Biochemist: A binder for bacterial FAD assembly factor SdhE has to cover exposed leucines and valines while accommodating the charged groups and backbone among them. The target sequence is MEHDLIVNHLTKLHWACRRGMLELDVLLGNFLKEAYPGLPVEEKKIFVELLECADTDLFAWLLGQEKPAEGKFAKITEAIRCHAQSRVQL

The starting design, a 71-residue helical minibinder, is SPQEEKDEQWLTVLIMLLIEHSKELAAIKGFPKAARRERRRARRTAKRHLKKVKSPRVKRTIIRKIRRLQQ

Here is the predicted structure of the unmutated complex.
Amino acid sequence: MEHDLIVNHLTKLHWACRRGMLELDVLLGNFLKEAYPGLPVEEKKIFVELLECADTDLFAWLLGQEKPAEGKFAKITEAIRCHAQSRVQL
Amino acid sequence: SPQEEKDEQWLTVLIMLLIEHSKELAAIKGFPKAARRERRRARRTAKRHLKKVKSPRVKRTIIRKIRRLQQ
Repeated sequence: MEHDLIVNHLTKLHWACRRGMLELDVLLGNFLKEAYPGLPVEEKKIFVELLECADTDLFAWLLGQEKPAEGKFAKITEAIRCHAQSRVQL
Repeated sequence: SPQEEKDEQWLTVLIMLLIEHSKELAAIKGFPKAARRERRRARRTAKRHLKKVKSPRVKRTIIRKIRRLQQ
């Protein structure tokens, strides 16, 4: 019943980006604010699914630079890292 | 090694994101106590990552970049 992490419900997405680990909070929060609005709907759905993953997986994939176990997350996790890199350089 | 360079590049990105986050929090006026607490948290976290940087040259570059952001 609860699909709180819907594509167009930004308040709930902001809450889902708050993981309690500051590095993740900043990476996901910046991406949600700055890159997510421009994503195609299919990529938005994959991001919402990514936010349902465990913190340990997100840590490994985003901070540890490990490849996601599920191939559908490879593109979105790379996009989050690339956004962080471009943000810093600009 | 190439992997060590990639690791230090990513550490640089994380450190700079945390410092930028701290600077953005300084511009917030509505909740000064919470903003100060979160700024300290961001700076502590960035310092923790800076200690992991082994190359003195990379460390000096990061410090220089932080200085420029705070001007």

Structural biologist: All structures and binding outcomes here are computed, and none comes from an assay. Each mutant is built from the best design so far, the incumbent, and compared with it.

Biochemist: Is it true that p.Leu17Asn, in the binder's first helix, would leave binding unaffected?

Structural biologist: No, predicted binding rises, and this becomes the incumbent. The leucine lies against target Leu27, Ala84 and Val88. Asparagine keeps the Ala84 contact and hydrogen-bonds to that residue's backbone and to target Arg87. Its amide seems to satisfy polar groups that leucine can only cover.

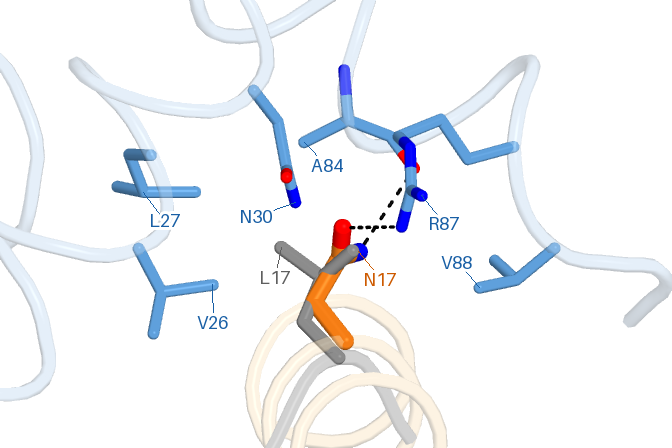
Binder p.Leu17Asn beside target Leu27, Ala84, Arg87 and Val88, with the old side chain gray, the new one orange and target residues blue. These views use one predicted model apiece and draw its polar contacts as dashes; some don't hold up in repeat predictions, and the text doesn't count them.

Biochemist: In the same helix, p.Thr12Val: good idea or bad idea?

Structural biologist: Good idea; predicted affinity rises, and we carry it forward. Both side chains touch target Leu90, but valine swaps a hydroxyl for a methyl, probably a better match for leucine. Binder Val58 and Thr61, in the third helix, now meet Leu90 too.

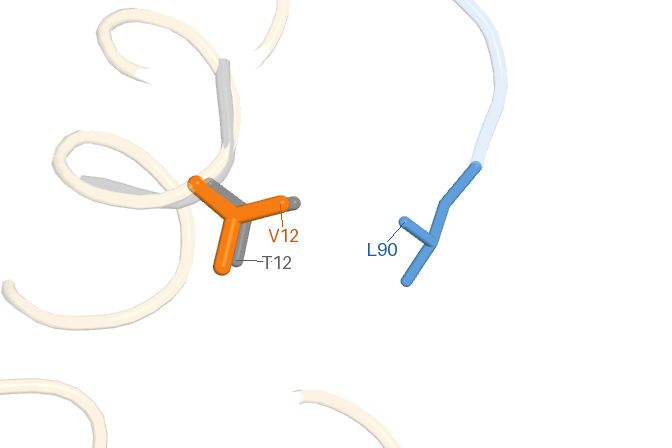
Binder p.Thr12Val beside target Leu90.

Biochemist: What's p.Trp10Arg + p.Asn17Glu + p.His21Ile + p.Thr61Ala likely to do?

Structural biologist: Likely diminish binding greatly, and the modelled pose changes. Binder Trp10 touches target Leu27, Gln65, Arg81 and Ala84 and hydrogen-bonds to the Leu62 and Leu63 backbone; arginine finds no stable partner. Binder Glu17 pairs with target Arg87, Ile21 reaches target Gly29 and Asn30 as well as Val26, and Ala61 loses target Leu90. No single replacement can take the blame.

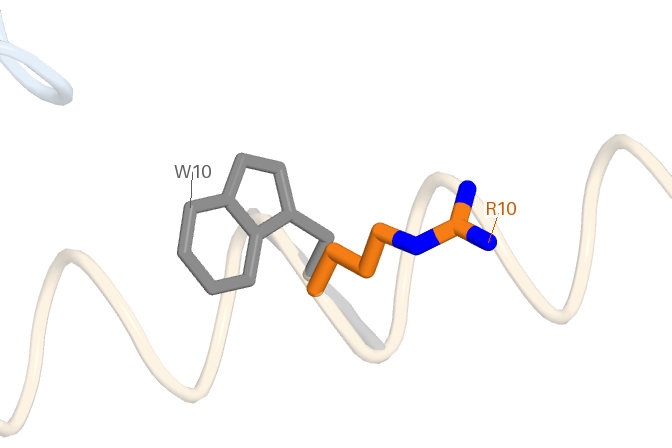
Binder p.Trp10Arg, with the old binder laid onto the new pose and no target residue near enough to draw.

Biochemist: Good or bad for binding: p.Trp10Tyr + p.Glu20Phe + p.Ala42Met + p.Lys65His?

Structural biologist: Very bad, by prediction. Tyrosine retains only target Leu63 from the tryptophan's contacts. Phe20 and Met42 turn glancing contacts into packing on target Val88 and Leu22, respectively, and His65 stays on target Leu90. Binder Arg41 loses its hydrogen bond to the target Gly20 backbone, and binder Val58 and Thr61 leave Leu90. The added hydrophobic contact apparently cannot compensate.

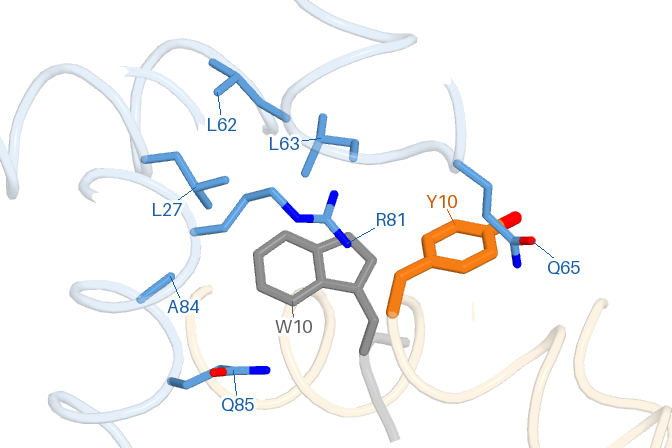
Binder p.Trp10Tyr beside target Leu27, Leu62, Leu63, Gln65 and Arg81.

Biochemist: Would p.Asp7Glu + p.Glu20Gln + p.Glu24Met + p.Arg48Gln leave binding unaffected?

Structural biologist: No, predicted binding drops. Glu7 settles against target Gln65, and Gln20 hydrogen-bonds to target Arg87. But two salt bridges disappear, binder Glu24 to target Arg87 and binder Arg48 to target Glu23, and neither neutral substitute holds a contact. That is a plausible cause, though neither loss is isolated.

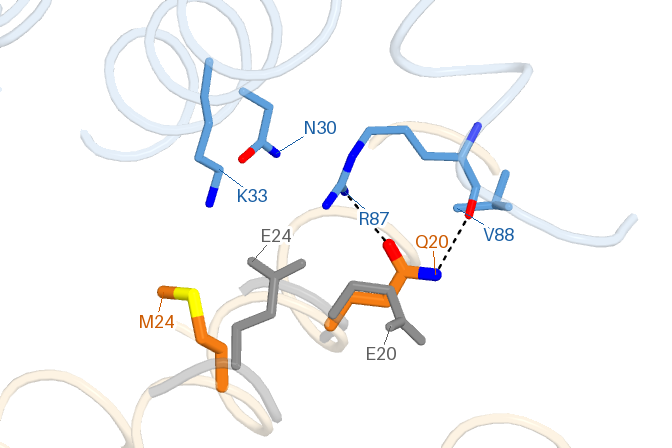
Binder p.Glu20Gln + p.Glu24Met near target Asn30, Lys33, Arg87 and Val88.

Biochemist: And p.Ser22Ala, good idea or bad?

Structural biologist: Neither, really; predicted binding holds steady, so the incumbent stays. This first-helix position has no lasting target contact with or without its hydroxyl.

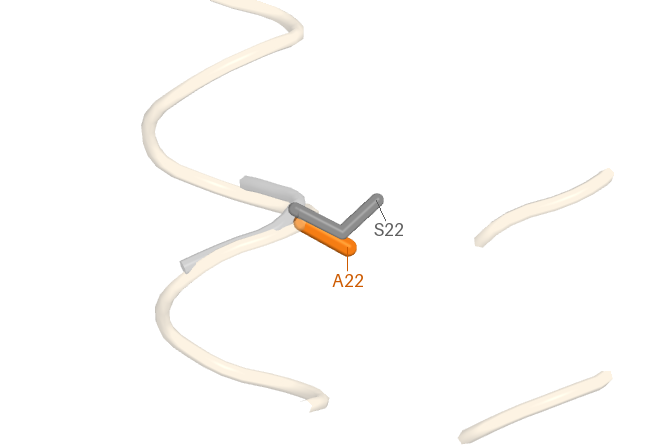
Binder p.Ser22Ala, with no target residue near enough to draw.

Biochemist: What's p.Leu18Val likely to do?

Structural biologist: Likely weaken binding sharply. Valine still touches target Leu22, as leucine does, and adds target Glu23, while binder Leu14 loses Glu23 and binder Val58 loses target Leu90. Those shifts hardly explain so large a fall. Perhaps a shorter, beta-branched side chain fits this helical position poorly.

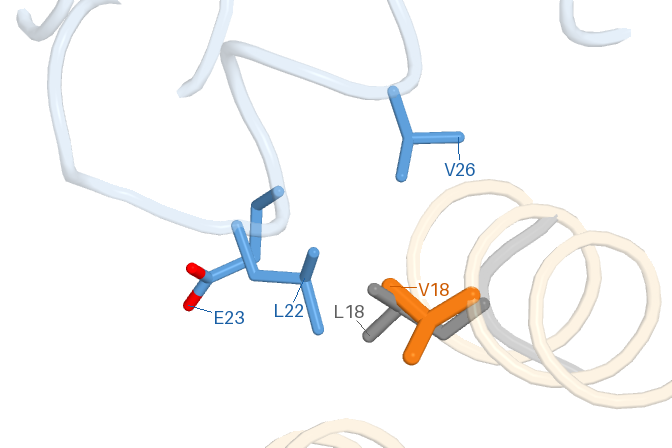
Binder p.Leu18Val beside target Leu22, Glu23 and Val26.

Biochemist: Good or bad: p.Lys6Arg?

Structural biologist: Neither, in the prediction, and it isn't kept. Both side chains carry a positive charge and only graze target Gln65, early in the binder's first helix.

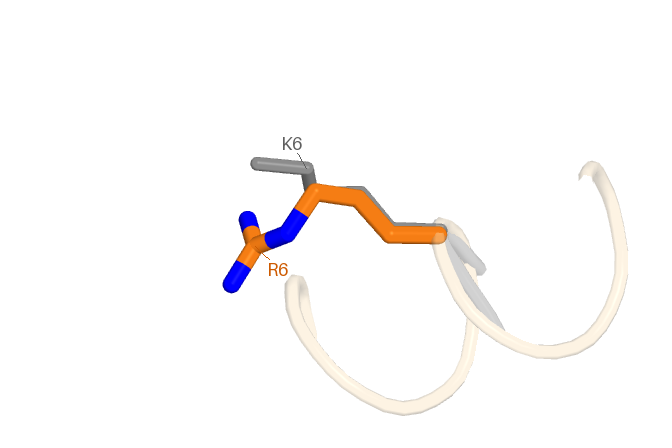
Binder p.Lys6Arg, with no target residue near enough to draw.

Biochemist: Is it true that going back with p.Asn17Leu would make no difference?

Structural biologist: No, predicted binding falls steeply. Leucine touches target Leu27, Ala84, Arg87 and Val88, but cannot make the hydrogen bond to the Ala84 backbone. This supports the inference that a well-placed polar group matters more here than broader packing.

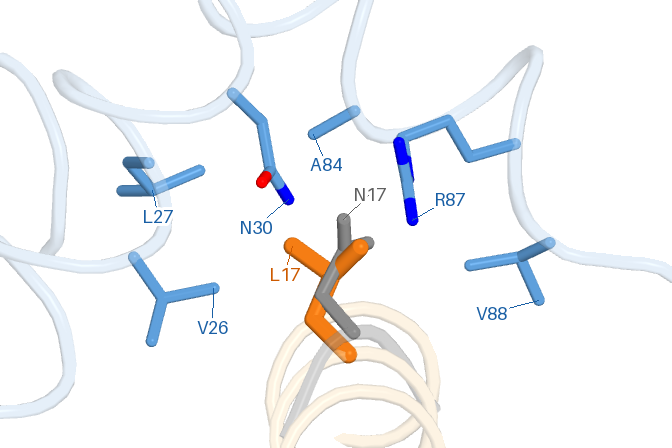
Binder p.Asn17Leu beside target Leu27, Ala84, Arg87 and Val88.

Biochemist: How about p.Met16Asn + p.Asn17Leu + p.Arg41Glu + p.Lys65Arg: good idea or bad?

Structural biologist: Bad idea; predicted affinity drops a long way. Asn16 puts a polar amide against target Val88 and Leu90, where methionine lay. Leu17 and Glu41 give up hydrogen bonds to the target backbone at Ala84 and Gly20, respectively, and Arg65 only brushes target Leu90. Since Leu17 alone is so costly, we learn little about the others.

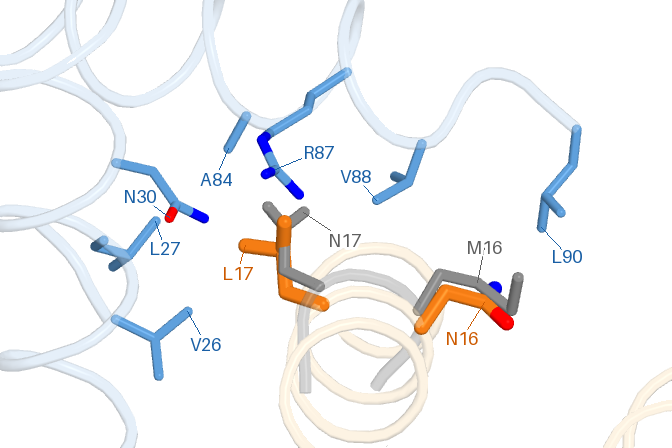
Binder p.Asn17Leu + p.Met16Asn near target Leu27, Ala84, Val88 and Leu90.

Biochemist: What's p.Trp10Leu + p.Asn17Ser + p.Ala27Lys + p.His49Tyr likely to do?

Structural biologist: Likely diminish binding severely. No reliable pose emerges, so I can't describe new contacts. The mutant replaces three hydrogen-bonding residues together: binder Trp10, Asn17 and His49, the last a partner of target Glu23. Binder Ala27 has no regular contact to lose.

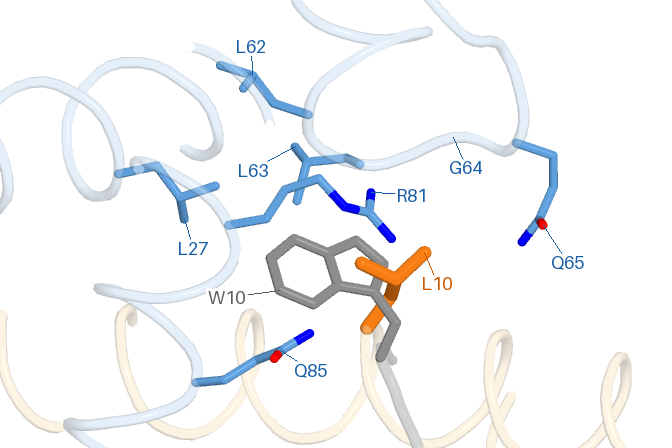
Binder p.Trp10Leu with target Leu27, Leu62, Leu63, Gln65 and Arg81.

Biochemist: Good or bad for binding: p.His21Ile alone?

Structural biologist: Predicted to be very bad. Isoleucine rests on target Val26 just as histidine does, while binder Val58 and Thr61 lose target Leu90. The local contacts don't explain it; the flat ring may help seat the first helix.

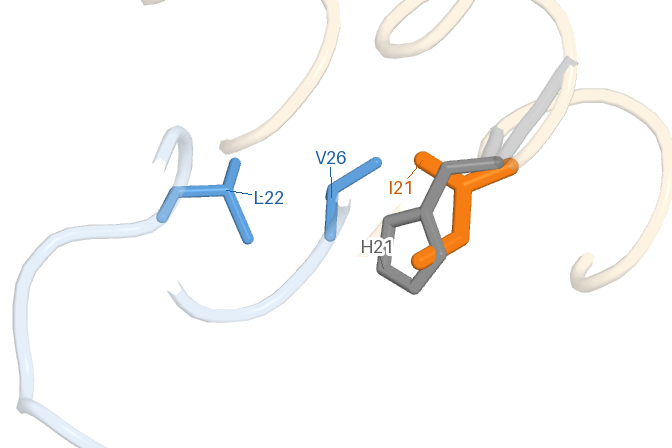
Binder p.His21Ile beside target Leu22 and Val26.

Biochemist: Would p.Met16Val leave binding unaffected?

Structural biologist: No, predicted binding drops heavily. Methionine spans target Val88 and Leu90, whereas valine reaches only Val88. Binder Val58 also loses Leu90, and first-helix contacts with target Leu27 and Glu23 go, despite a new salt bridge from binder Glu20 to target Arg87. Side-chain length probably matters here.

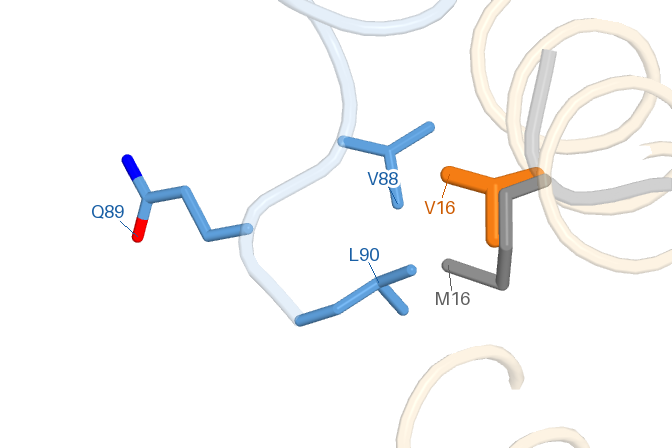
Binder p.Met16Val beside target Val88, Gln89 and Leu90.

Biochemist: Good idea or bad: p.Lys6Glu + p.Asp7Gln + p.Trp10Ala + p.Val13Ala?

Structural biologist: Good idea; predicted affinity rises, making this the incumbent. Positions 6 and 7 previously just skim target Gln65. Now Glu6 forms salt bridges with target Lys67 and Arg81, though near target Glu78, and Gln7 packs against target Gly64 and Gln65, hydrogen-bonding to the Gly64 backbone. Ala10 keeps only target Leu63, and Ala13 retains target Ala84 and Gln85.

Binder Leu11 also reaches Leu63, and binder Asn17 gains a hydrogen bond to target Asn30. Smaller side chains may let the helix settle differently, but the credit belongs to the whole set. Tryptophan is evidently dispensable in this setting.

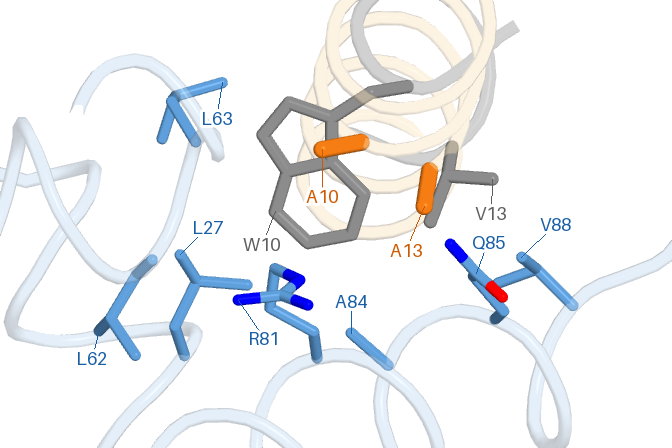
Binder p.Trp10Ala + p.Val13Ala near target Leu27, Leu63, Arg81, Ala84 and Gln85.

Biochemist: What's p.Val58Thr likely to do?

Structural biologist: Likely nothing much, so valine stays. The similarly shaped threonine still touches target Leu90, suggesting that this third-helix position tolerates a hydroxyl.

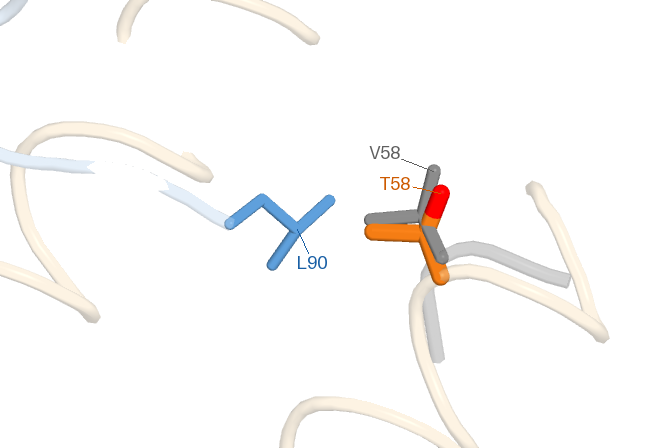
Binder p.Val58Thr beside target Leu90.

Biochemist: Good or bad: p.Gln7Glu?

Structural biologist: Neither, as predicted, and glutamine stays. Glutamate keeps target Gln65 but cannot donate the hydrogen bond to the target Gly64 backbone. Binder Gln3 bonds there instead, which may compensate.

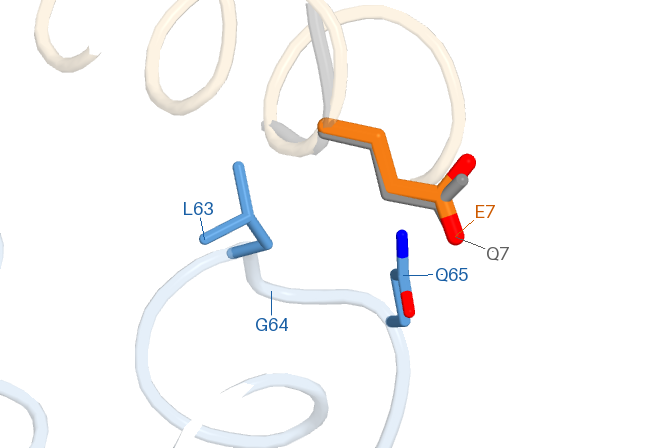
Binder p.Gln7Glu beside target Leu63, Gly64 and Gln65.

Biochemist: Is it true that reversing a charge with p.Glu6Lys would leave binding unaffected?

Structural biologist: Yes, predicted binding is essentially unchanged, and we keep glutamate. Lysine trades the salt bridges with target Lys67 and Arg81 for one with target Glu78, while lying against the like-charged Arg81. This mixed patch seems to offer either charge both a partner and a repulsion, so Glu6 alone is unlikely to explain the earlier gain.

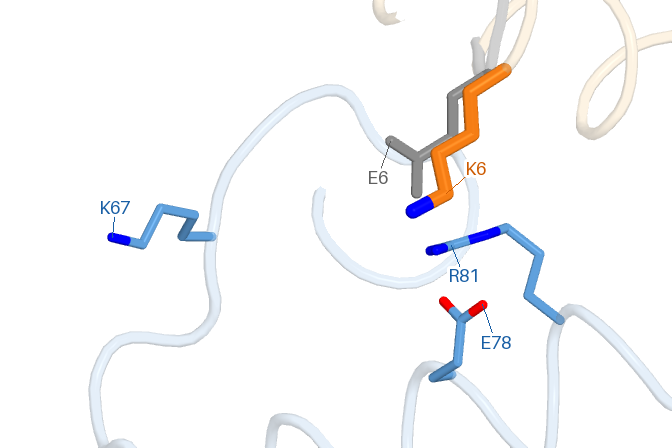
Binder p.Glu6Lys near target Lys67, Glu78 and Arg81.

Biochemist: And p.Lys29Pro + p.Phe31Met + p.Thr61Ile + p.Ile62Leu: good idea or bad?

Structural biologist: Neither; predicted binding holds, and the incumbent stands. Loop positions 29 and 31 have no persistent target contact before or after. Ile61 and Leu62 meet target Leu90 like their predecessors. Binder Lys65 loses Leu90, while binder Glu38 picks up target Leu22.

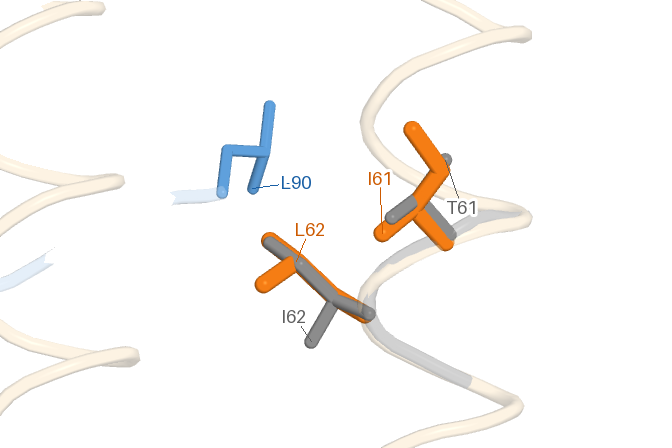
Binder p.Thr61Ile + p.Ile62Leu beside target Leu90.

Biochemist: Which design is best overall?

Structural biologist: The one carrying p.Lys6Glu + p.Asp7Gln + p.Trp10Ala + p.Thr12Val + p.Val13Ala + p.Leu17Asn. It is predicted to bind far better than the start, with a confidently modelled interface. Its sequence is SPQEEEQEQALVALIMNLIEHSKELAAIKGFPKAARRERRRARRTAKRHLKKVKSPRVKRTIIRKIRRLQQ

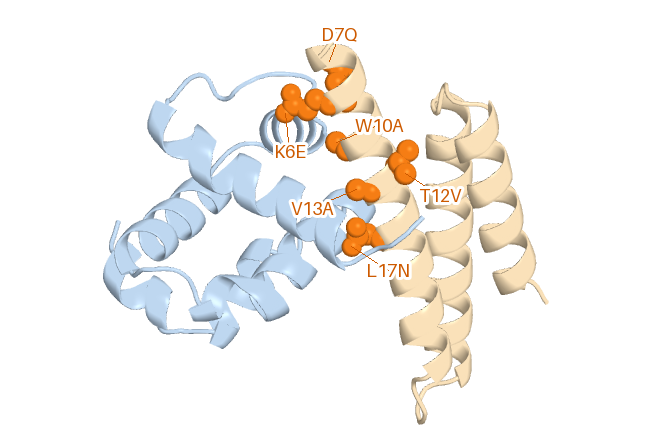
The final complex, with the target pale blue, the binder pale orange and side chains that differ from the start as orange spheres.

Biochemist: So what does this target want from a binder?

Structural biologist: The predictions favor a first helix that combines precise polar contacts with fitted packing. At binder position 17 they favor asparagine, hydrogen-bonding to target Asn30, Arg87 and the Ala84 backbone. Around target Val88 and Leu90 they favor nonpolar valine at 12 and long methionine at 16, with the third helix adding more tolerant cover. Binder Leu18 belongs against target Leu22, and His21 against target Val26. Alanines at 10 and 13 do well alongside Glu6 and Gln7, though that support comes only as a group.

The models also favor retaining binder Glu24 opposite target Arg87, Arg48 and His49 opposite target Glu23, and Arg41 at the target Gly20 backbone, although none is changed alone. Position 6 accepts either charge. The clearest things to avoid are leucine at 17, valine at 16 or 18, and isoleucine at 21: each still touches a hydrophobic target residue, yet each sharply lowers predicted binding.